The target is the YdhG-like domain-containing protein, shown here as a sequence that may be one domain of it.

Target sequence: MSYPTDPRVDDYIDALPQWQREICRAVRDLVHEADPDVVETIKRTNRPYFVLDGNVCALLAAKTHVNVFLYDGAMVPDPEGIITAGHDNKTARTVAFRRDEPINAPALVAMFRQIIANNRAGGWRKLKRDAASG

Starting binder, a 93-residue minibinder: SEEEKREKLFEKAFEELLKKYAKKFLEDEGGDVKKAVAKVYSMNDKEFGELIESEEVQEIFKKYLGRKLDDENEIYFVIEELKDEVRDKLEDQ

Structure prediction before any mutation:
């Protein structure tokens, strides 16, 4: 439904080619669906960021695709295999969408919810430490 | 605002990196744009990250921001973004 917006995020998205606007708007809706307390902002290189107790994700529209940067995404299960990059990295993950690629909305919302849950619990390093102890 | 100033400095650091590595990949291929583009397309993010000098990347961020990047997510996303932007910049030549 309706959620609080940052006009700078509106400006970023509104300036994009139509196919990228559609992807960015869809992902924006999904991160807010994941949790109503998500806050929008602009960070480094004028990119939309979505934050709840730490960064959740960020948007980058490149020439041929839109990247959804997943903060600490390595700690998030990906049973449907939607992550497209970062598998060699210990921490970061990316979901890229090209023109006309469908968005797996349930899977993406589930990933955002898990990142938010990890943030609320004190971050992935704390969660890893507690799992090793328990 | 101070936040806007910091974001502009980040952008300047990123643009310096983009110019540097687009030039490097083109020079490495003897000025052959198609070969340079093909080389960047053949790399995954780990391979690209190994070819760019991480110490040099951090020196440029320190030059503009006054400190190195220390968030592993952010460092990786900068590398991934740089790979995409270098490729796109080379293709536009």
């Amino acid at each position: 439904m309706s959620y609080p917006t940052d006009p700078r995020v509106d400006d970023y998205i509104d300036a994009l080619p139509q196919w990228q606007r559609e992807i960015c708007r869809a992902v924006r809706d999904l991160v807010h669906e994941a949790d109503p307390d998500v806050v929008e902002t602009i960070k480094r290189t004028n990119r939309p960021y979505f934050v709840l107790d730490g960064n959740v994700c960020a948007l980058l529209a490149a020439k041929t695709h839109v990247n959804v940067f997943l903060y600490d995404g390595a700690m998030v299960p990906d049973p449907e295999g939607i992550i497209t990059a970062g598998h060699d990295n210990k921490t970061a993950r990316t979901v890229a969408f090209r023109r006309d690629e469908p968005i797996n909305a349930p899977a993406l919302v589930a990933m955002f919810r898990q990142i938010i849950a990890n943030n609320r619990a004190g971050g992935w390093r704390k969660l890893k430490r507690d799992a090793a102890s328990g | 605002s101070e936040e806007e100033k910091r974001e502009k400095l980040f952008e300047k650091a990123f643009e310096e990196l983009l110019k540097k590595y687009a030039k490097k990949f083109l020079e490495d291929e003897g000025g052959d744009v198609k070969k340079a583009v093909a080389k960047v397309y053949s790399m995954n993010d780990k391979e690209f990250g190994e070819l760019i000098e991480s110490e040099e990347v951090q020196e440029i961020f320190k030059k503009y921001l006054g400190r190195k990047l220390d968030d592993e997510n952010e460092i990786y996303f900068v590398i991934e973004e740089l790979k995409d932007e270098v490729r796109d910049k080379l293709e536009d030549q």

The structures and the binding outcomes below are all computed; no laboratory measurement of affinity supports them.

### Mutant 1: positions 45 and 91

The edits are aspartate 45 to asparagine, on the binder's third helix, and glutamate 91 to methionine, near the end of its fifth. Asp45 only grazes the target's Ala85, and Glu91 has no lasting contact. Our model suggests that the pair enhances recognition of the target, and both edits enter the template. Asn45 still only grazes Ala85, while Met91 lies against the target's Lys63. A likely contribution is Met91's long, nonpolar side chain covering the lysine's carbon chain, though the two edits are not separated.

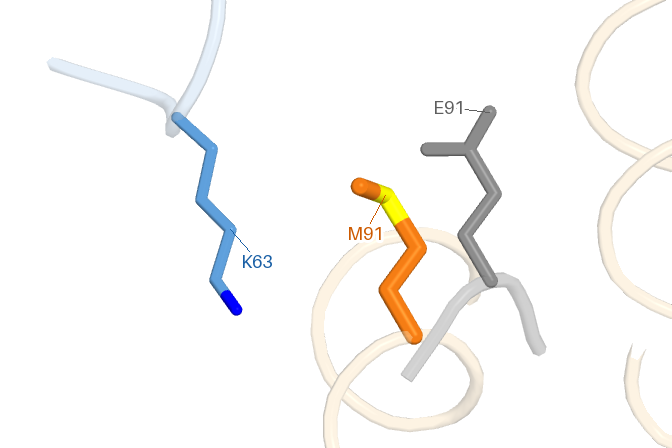
Glutamate 91 to methionine beside the target's Lys63, with the old side chain gray, the new one orange and the target blue. These views use one predicted model apiece and draw its polar contacts as dashes; a bond that most other predictions lack is treated as absent in the text.

### Mutant 2: positions 45 and 46

Two neighbors on helix 3 change: asparagine 45 to aspartate and lysine 46 to glutamate. In the template, Asn45 brushes the target's Ala85 and Lys46 rests against its Asp88. With both edits, the overall complex is predicted to be much more loosely bound, and the template stays. Asp45 now brushes Gly86, and Glu46 has no lasting contact. Glutamate probably suits this spot poorly because it brings negative charge toward Asp88, which is also negative.

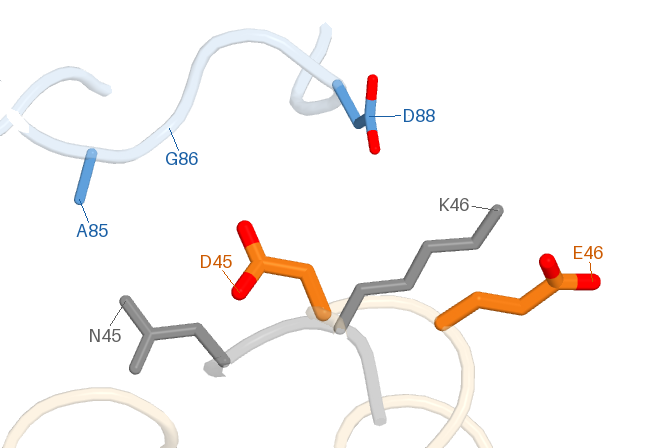
Asparagine 45 to aspartate and lysine 46 to glutamate, near the target's Ala85, Gly86 and Asp88.

### Mutant 3: positions 72 and 77

On helix 5, the edits are glutamate 72 to isoleucine and phenylalanine 77 to glutamate. Glu72 hydrogen-bonds to the target's Thr91, and Phe77 fills a patch formed by Phe69, Leu70, Tyr71 and Ala92. If this pair is applied to the binder, binding is predicted to go down sharply, so the template is kept. The model can no longer place the binder with confidence, which leaves no new contacts to read. One plausible reason is that a charged glutamate is a poor substitute for an aromatic ring in a largely nonpolar patch.

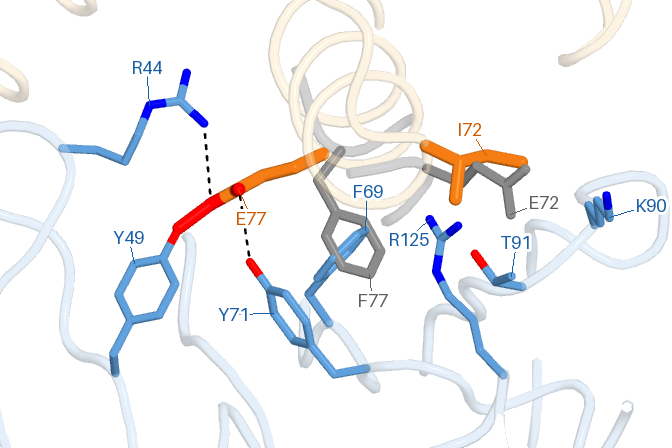
Glutamate 72 to isoleucine and phenylalanine 77 to glutamate, with the target's Arg44, Tyr49, Phe69, Tyr71, Lys90, Thr91 and Arg125.

### Mutant 4: position 81

A single edit, glutamate 81 to leucine, falls in the middle of helix 5. Glu81 forms a salt bridge with the target's Arg44 and lies against Leu60 and Phe69. Our model suggests that the edit enhances recognition of the target, and Leu81 joins the template. The new side chain sits against Thr45, while the binder's Glu7 takes up a salt bridge with Arg44. The gain may reflect a nonpolar side chain suiting this spot better than a charged one, with Arg44 still paired elsewhere.

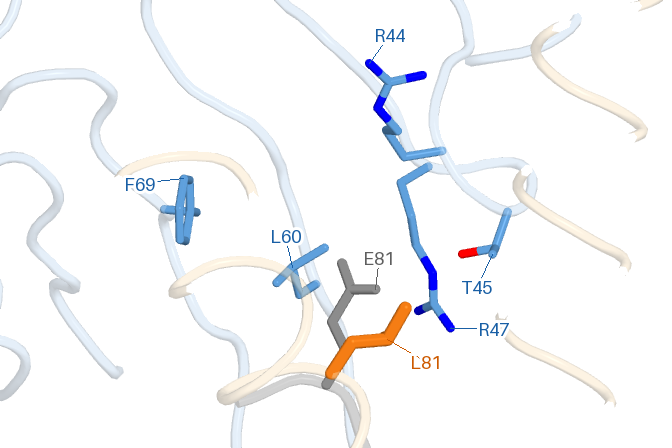
Glutamate 81 to leucine, with the target's Arg44, Thr45, Arg47, Leu60 and Phe69.

### Mutant 5: positions 73 and 76

Helix 5 takes asparagine 73 to arginine and tyrosine 76 to aspartate. Asn73 hydrogen-bonds to the target's Asp72 and Thr91 and touches Tyr71. Tyr76 lies across Phe69, Gly86, Asn89, Ala92 and Arg93, with a hydrogen bond to the backbone of Gly86. With these edits, the overall complex seems more tightly bound in the model, and both are carried forward. Arg73 forms a salt bridge with Asp72, and Asp76 hydrogen-bonds to Thr91 and to the backbone of Thr91 and Ala92. Opposite charges at Arg73 and Asp72 probably help, but the pair shares the credit.

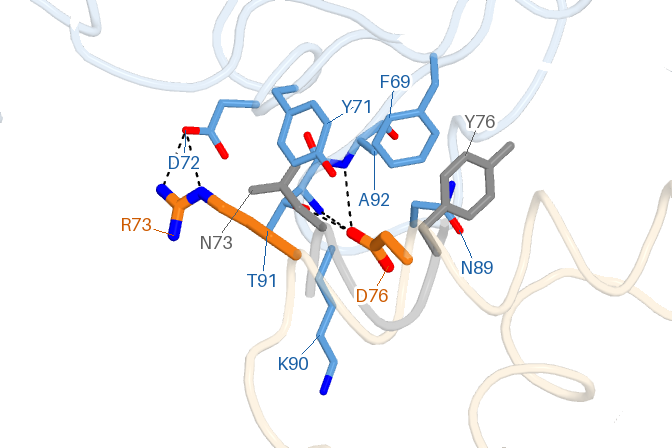
Asparagine 73 to arginine and tyrosine 76 to aspartate, with the target's Phe69, Tyr71, Asp72, Asn89, Lys90, Thr91 and Ala92.

### Mutant 6: positions 72, 80 and 84

Three acidic residues of helix 5 change: glutamate 72 to aspartate, glutamate 80 to aspartate and aspartate 84 to tyrosine. Glu72 rests on the target's Lys90; Glu80 touches Phe69 and Thr94 and hydrogen-bonds to Asn89; Asp84 hydrogen-bonds to His65 and Asn67. If all three are applied to the binder, binding is predicted to go down, and the template holds. Asp72 gains a salt bridge with Lys90, and Asp80 trades Asn89 for Asn67. Tyr84 only leans on His65, so its lost hydrogen bonds are a possible cause.

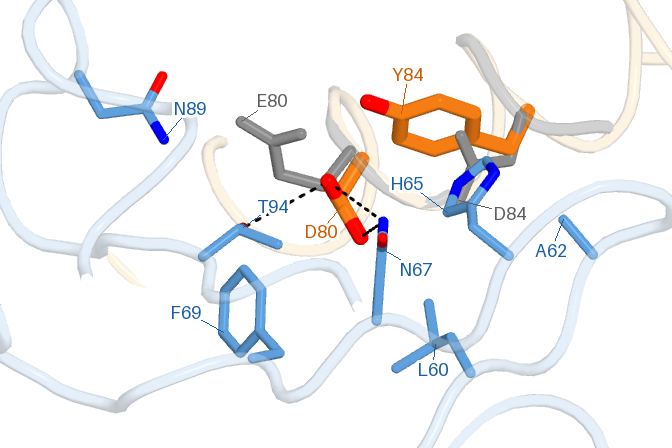
Glutamate 80 to aspartate and aspartate 84 to tyrosine, with the target's Leu60, Ala62, His65, Asn67, Phe69, Asn89 and Thr94.

### Mutant 7: positions 10 and 81

The edits are phenylalanine 10 to arginine on helix 1 and leucine 81 to glycine on helix 5. Phe10 covers the target's Arg44 and Thr45, and Leu81 also meets Thr45. Our model suggests that the pair strongly hinders recognition of the target, and neither edit is kept. The binder's placement is again too uncertain to read contacts from. Both edits remove nonpolar side chains from the same area, which may be why the effect is large.

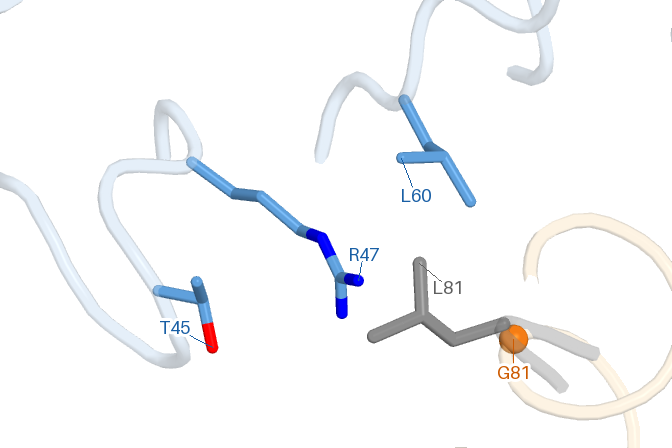
Leucine 81 to glycine, with the target's Thr45, Arg47 and Leu60.

### Mutant 8: positions 14 and 92

Phenylalanine 14 to leucine, on helix 1, is paired with aspartate 92 to asparagine, at the end of helix 5. Phe14 lies against the target's Thr45, and Asp92 forms a salt bridge with Lys63. With these edits, the overall complex is predicted to be much more loosely bound, and the template is unchanged. Leu14 still meets Thr45, but Asn92 has only slight contact with Lys63. The loss of the negative charge opposite that lysine is a reasonable suspect.

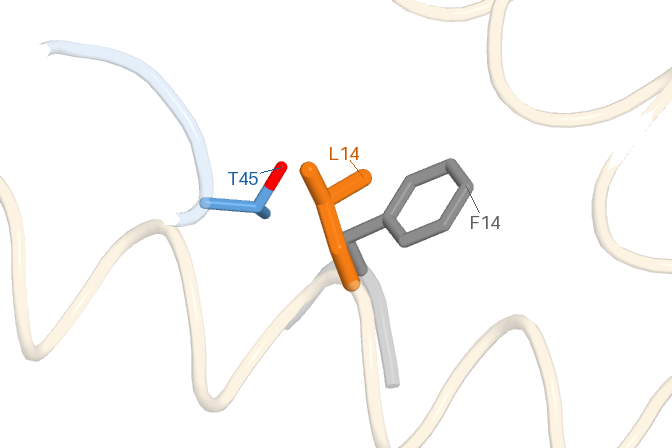
Phenylalanine 14 to leucine, beside the target's Thr45.

### Mutant 9: positions 45, 46 and 92

The edits are asparagine 45 to tyrosine, lysine 46 to asparagine and aspartate 92 to glutamate. Asn45 now hydrogen-bonds to the target's Asp88 and Asn89, Lys46 grazes Asp88, and Asp92 pairs with Lys63. If this trio is applied to the binder, binding is predicted to go down, and the template remains. Tyr45 spreads over Asp88, Asn89 and Lys90 without those hydrogen bonds, Asn46 touches nothing lasting, and Glu92 keeps its salt bridge. The lost polar contacts at position 45 may matter, though the edits cannot be separated.

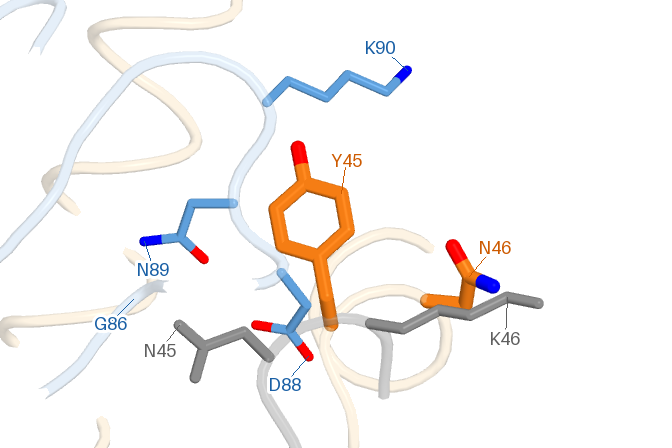
Asparagine 45 to tyrosine and lysine 46 to asparagine, with the target's Gly86, Asp88, Asn89 and Lys90.

### Mutant 10: positions 45 and 80

Asparagine 45 to methionine comes with glutamate 80 to aspartate. Asn45 hydrogen-bonds to the target's Asp88 and Asn89; Glu80 touches Phe69 and Thr94 and hydrogen-bonds to Asn89. Our model suggests that the pair hinders recognition of the target, so the template stands. Met45 makes only glancing contact, while Asp80 still meets Phe69 and hydrogen-bonds to Asn89 and Thr94. Methionine's nonpolar side chain is probably a poor match for such polar neighbors.

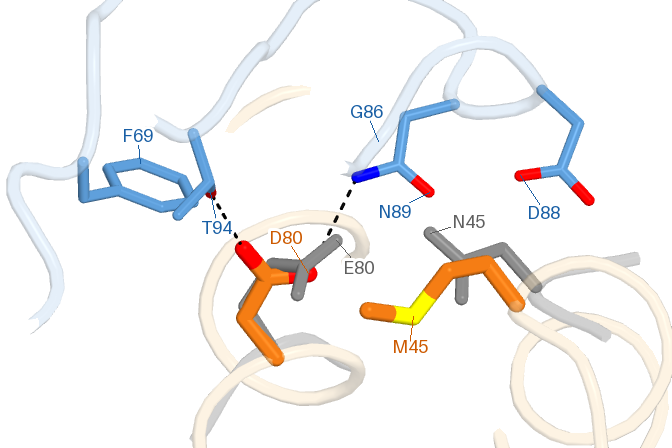
Asparagine 45 to methionine and glutamate 80 to aspartate, with the target's Phe69, Gly86, Asp88, Asn89 and Thr94.

### Mutant 11: positions 77 and 79

Both edits enlarge side chains on helix 5: phenylalanine 77 to tryptophan and isoleucine 79 to phenylalanine. Phe77 sits among the target's Arg44, Tyr49, Leu60 and Phe69, while Ile79 just reaches Asn89. With these edits, the overall complex seems more loosely bound in the model, and the template is retained. Trp77 keeps most of its neighbors and adds a hydrogen bond to Tyr49, and Phe79 rests on Asn89. These local contacts do not explain the decline, although Asn45 loses its hydrogen bonds to Asp88 and Asn89.

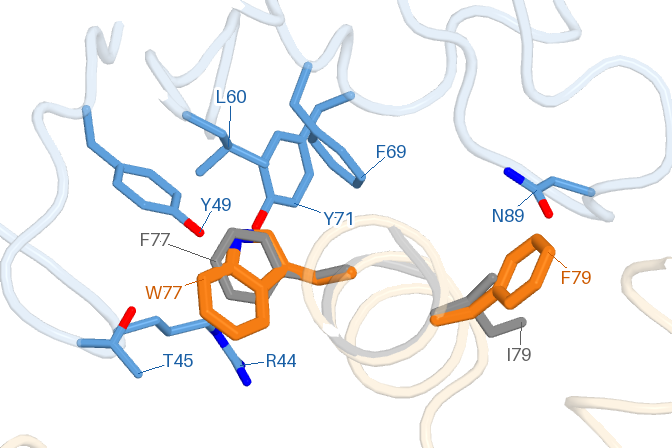
Phenylalanine 77 to tryptophan and isoleucine 79 to phenylalanine, with the target's Arg44, Thr45, Tyr49, Leu60, Phe69, Tyr71 and Asn89.

### Mutant 12: position 10

Phenylalanine 10 to arginine is now tested alone. Phe10 lies over the target's Arg44 and Thr45 from helix 1. If this edit is applied to the binder, binding is predicted to go down, and Phe10 stays in the template. Arg10 ends up close to Arg44 and no longer covers Thr45. Two positive charges side by side probably repel each other.

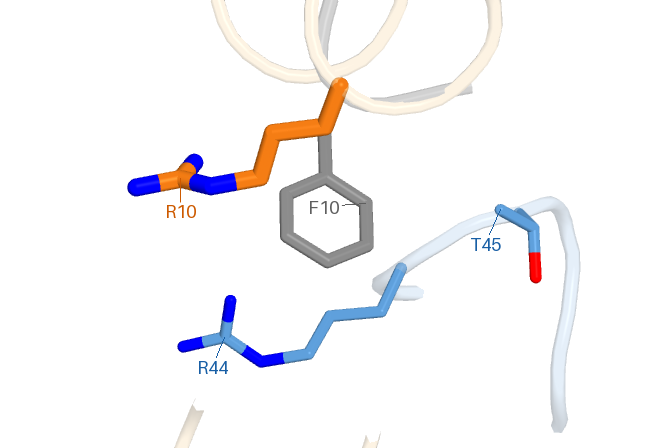
Phenylalanine 10 to arginine, with the target's Arg44 and Thr45.

### Mutant 13: positions 77 and 88

Helix 5 takes phenylalanine 77 to aspartate and aspartate 88 to asparagine. Phe77 is surrounded by the target's Arg44, Tyr49, Leu60 and Phe69; Asp88 touches Lys63 and hydrogen-bonds to its backbone. Our model suggests that the pair strongly hinders recognition of the target, and the template persists. Asp77 gains a salt bridge with Arg44 and a hydrogen bond to Tyr71, while Asn88 keeps only its packing against Lys63. The new polar contacts apparently do not make up for the lost aromatic ring, though Asn88 may add to the damage.

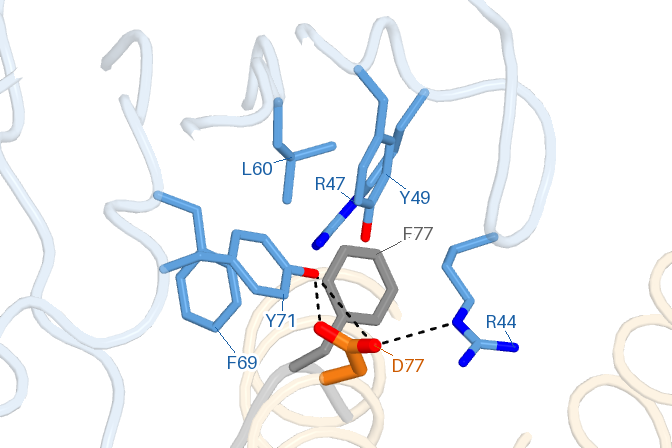
Phenylalanine 77 to aspartate, with the target's Arg44, Arg47, Tyr49, Leu60, Phe69 and Tyr71.

### Mutant 14: positions 7, 73 and 80

The edits are glutamate 7 to isoleucine, arginine 73 to aspartate and glutamate 80 to alanine. Glu7 touches the target's Lys43 and hydrogen-bonds to the backbone of Arg44, Arg73 pairs with Asp72, and Glu80 meets Phe69, Asn89 and Thr94. With these edits, the overall complex is predicted to be more loosely bound, and none is adopted. Ile7 rests on Ile42, Lys43 and Asn46, and Ala80 reaches only Phe69. Asp73 now faces Asp72, and that likely repulsion is one candidate among three edits.

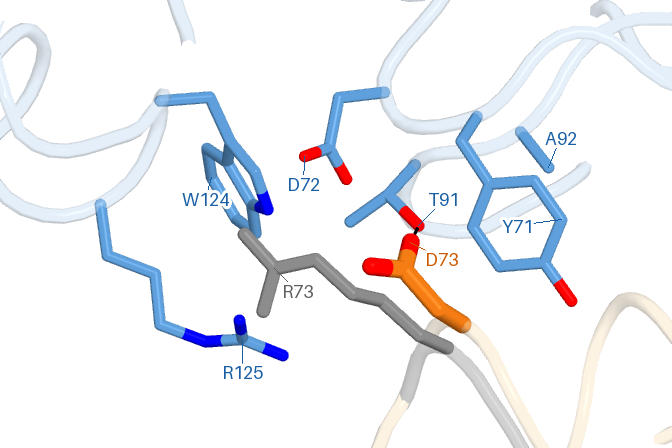
Arginine 73 to aspartate, with the target's Tyr71, Asp72, Thr91, Ala92, Trp124 and Arg125.

### Mutant 15: positions 73 and 85

Arginine 73 to glutamate accompanies glutamate 85 to serine. Arg73 forms a salt bridge with the target's Asp72, and Glu85 forms one with Arg47. If both are applied to the binder, binding is predicted to go down, and the template is kept. Glu73 turns to Arg44 for a salt bridge and hydrogen-bonds to Tyr71, while Ser85 has no lasting contact. Losing the charge pair with Arg47 may contribute, as serine is short and neutral.

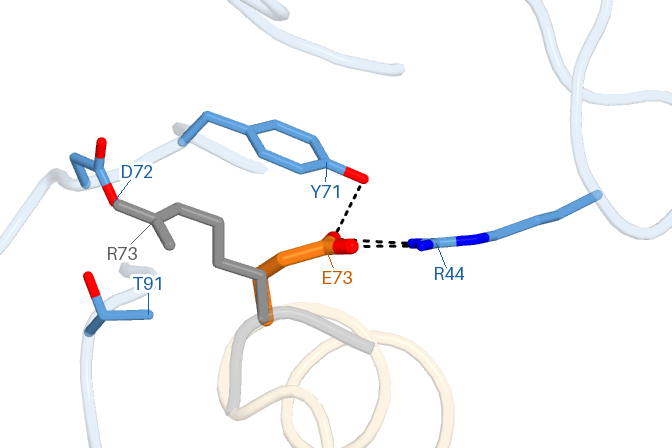
Arginine 73 to glutamate, with the target's Arg44, Tyr71, Asp72 and Thr91.

### Mutant 16: positions 6, 44 and 80

The edits are arginine 6 to glutamate on helix 1, asparagine 44 to serine in a loop, and glutamate 80 to valine on helix 5. Arg6 has no lasting contact, Asn44 skims the target's Asp88, and Glu80 touches Phe69 and Thr94 and hydrogen-bonds to Asn89. Our model suggests that the trio enhances recognition of the target, and all three enter the template. Glu6 forms a salt bridge with Arg44, Ser44 still skims Asp88, and Val80 keeps Phe69 and Thr94 but not the hydrogen bond. The new charge pair at Arg44 is a plausible help, but the credit remains shared.

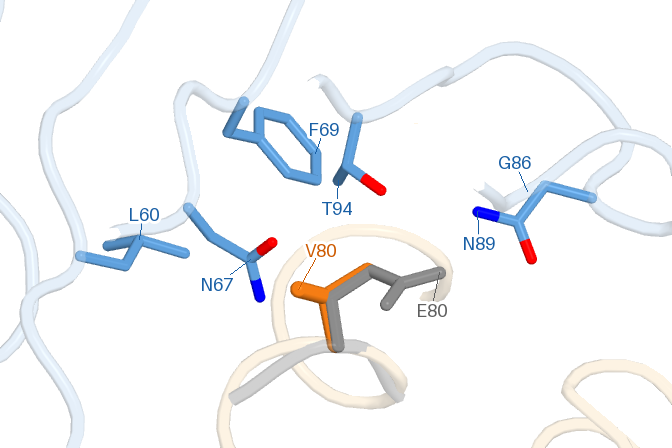
Glutamate 80 to valine, with the target's Leu60, Asn67, Phe69, Gly86, Asn89 and Thr94.

### Mutant 17: position 76

Aspartate 76 to tyrosine restores the starting residue in the current template. Asp76 hydrogen-bonds to the target's Thr91 and to the backbone of Thr91 and Ala92. With this edit, the overall complex seems more loosely bound in the model, so Asp76 stays. Tyr76 covers Phe69, Gly86, Asn89, Ala92 and Arg93 and hydrogen-bonds to the backbone of Gly86. It touches more residues, yet the small, polar aspartate appears to suit this spot better.

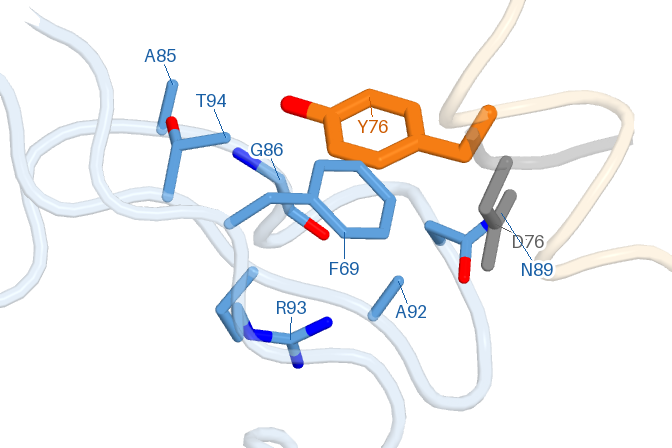
Aspartate 76 to tyrosine, with the target's Phe69, Ala85, Gly86, Asn89, Ala92, Arg93 and Thr94.

### Mutant 18: positions 7 and 73

Glutamate 7 to glutamine is joined by arginine 73 to glutamate. Glu7 forms a salt bridge with the target's Arg44, and Arg73 forms one with Asp72. If the pair is applied to the binder, binding is predicted to go down sharply, and the template stands. Gln7 hydrogen-bonds to the backbone of Thr45 and Asn46, but Glu73 sits close to Asp72. Both edits give up a charge pair, and Glu73 probably adds repulsion.

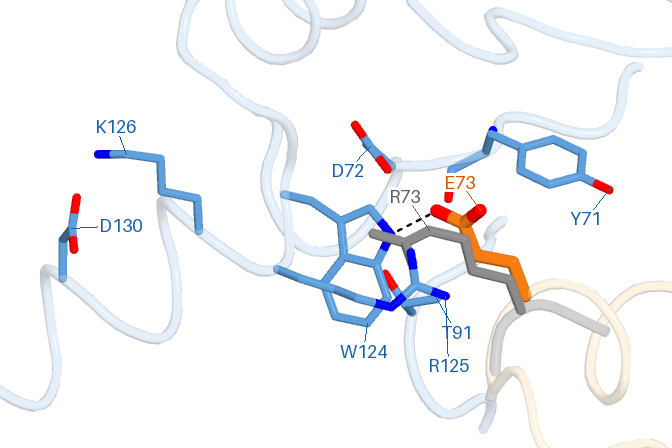
Arginine 73 to glutamate, with the target's Tyr71, Asp72, Thr91, Trp124, Arg125, Lys126 and Asp130.

### The final design and what the target wants

The best design is the template formed at Mutant 16, predicted to bind far better than the starting binder.

Final binder sequence: SEEEKEEKLFEKAFEELLKKYAKKFLEDEGGDVKKAVAKVYSMSNKEFGELIESEEVQEIFKKYLGRKLDDEREIDFVIVLLKDEVRDKLMDQ

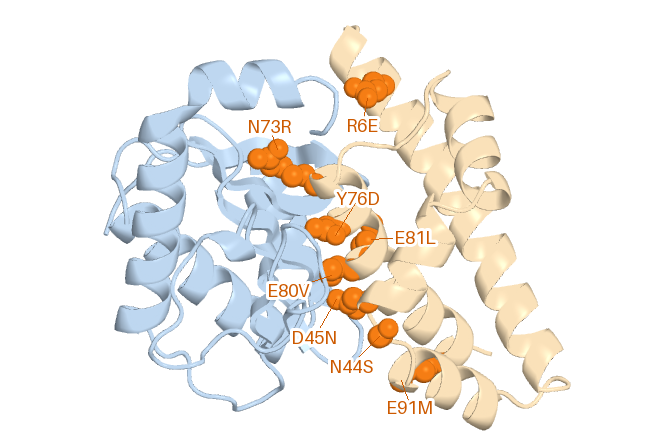
The whole final complex, with the target pale blue, the binder pale orange and the side chains that differ from the start as orange spheres.

The predictions favor a nonpolar center ringed by matched charges. Phenylalanine is the best residue tried at 77, among the target's Arg44, Tyr49, Leu60 and Phe69. Acidic replacements there accompany large losses and tryptophan a smaller one, always alongside another edit. Phe10 is better supported, since arginine loses on its own, and leucine at 81 beats glutamate on its own.

Around this center, the target's Arg44, Arg47 and Lys63 favor acidic partners, here Glu6, Glu7, Glu74, Glu85 and Asp92. The target's Asp72 favors Arg73, and acidic residues there lose in every combination tried. Near Asp88, a small polar Asn45 and a positive Lys46 look preferable to the replacements tried. Aspartate at 76 outperforms tyrosine when tested alone, so more contact is not always better. Valine at 80 and methionine at 91 appear only in winning combinations, so their own value is less certain.

What to avoid, on these predictions, is charge in place of Phe77 or Phe10, like charges facing Arg44, Asp72 or Asp88, and the loss of acids that pair with the target's basic residues.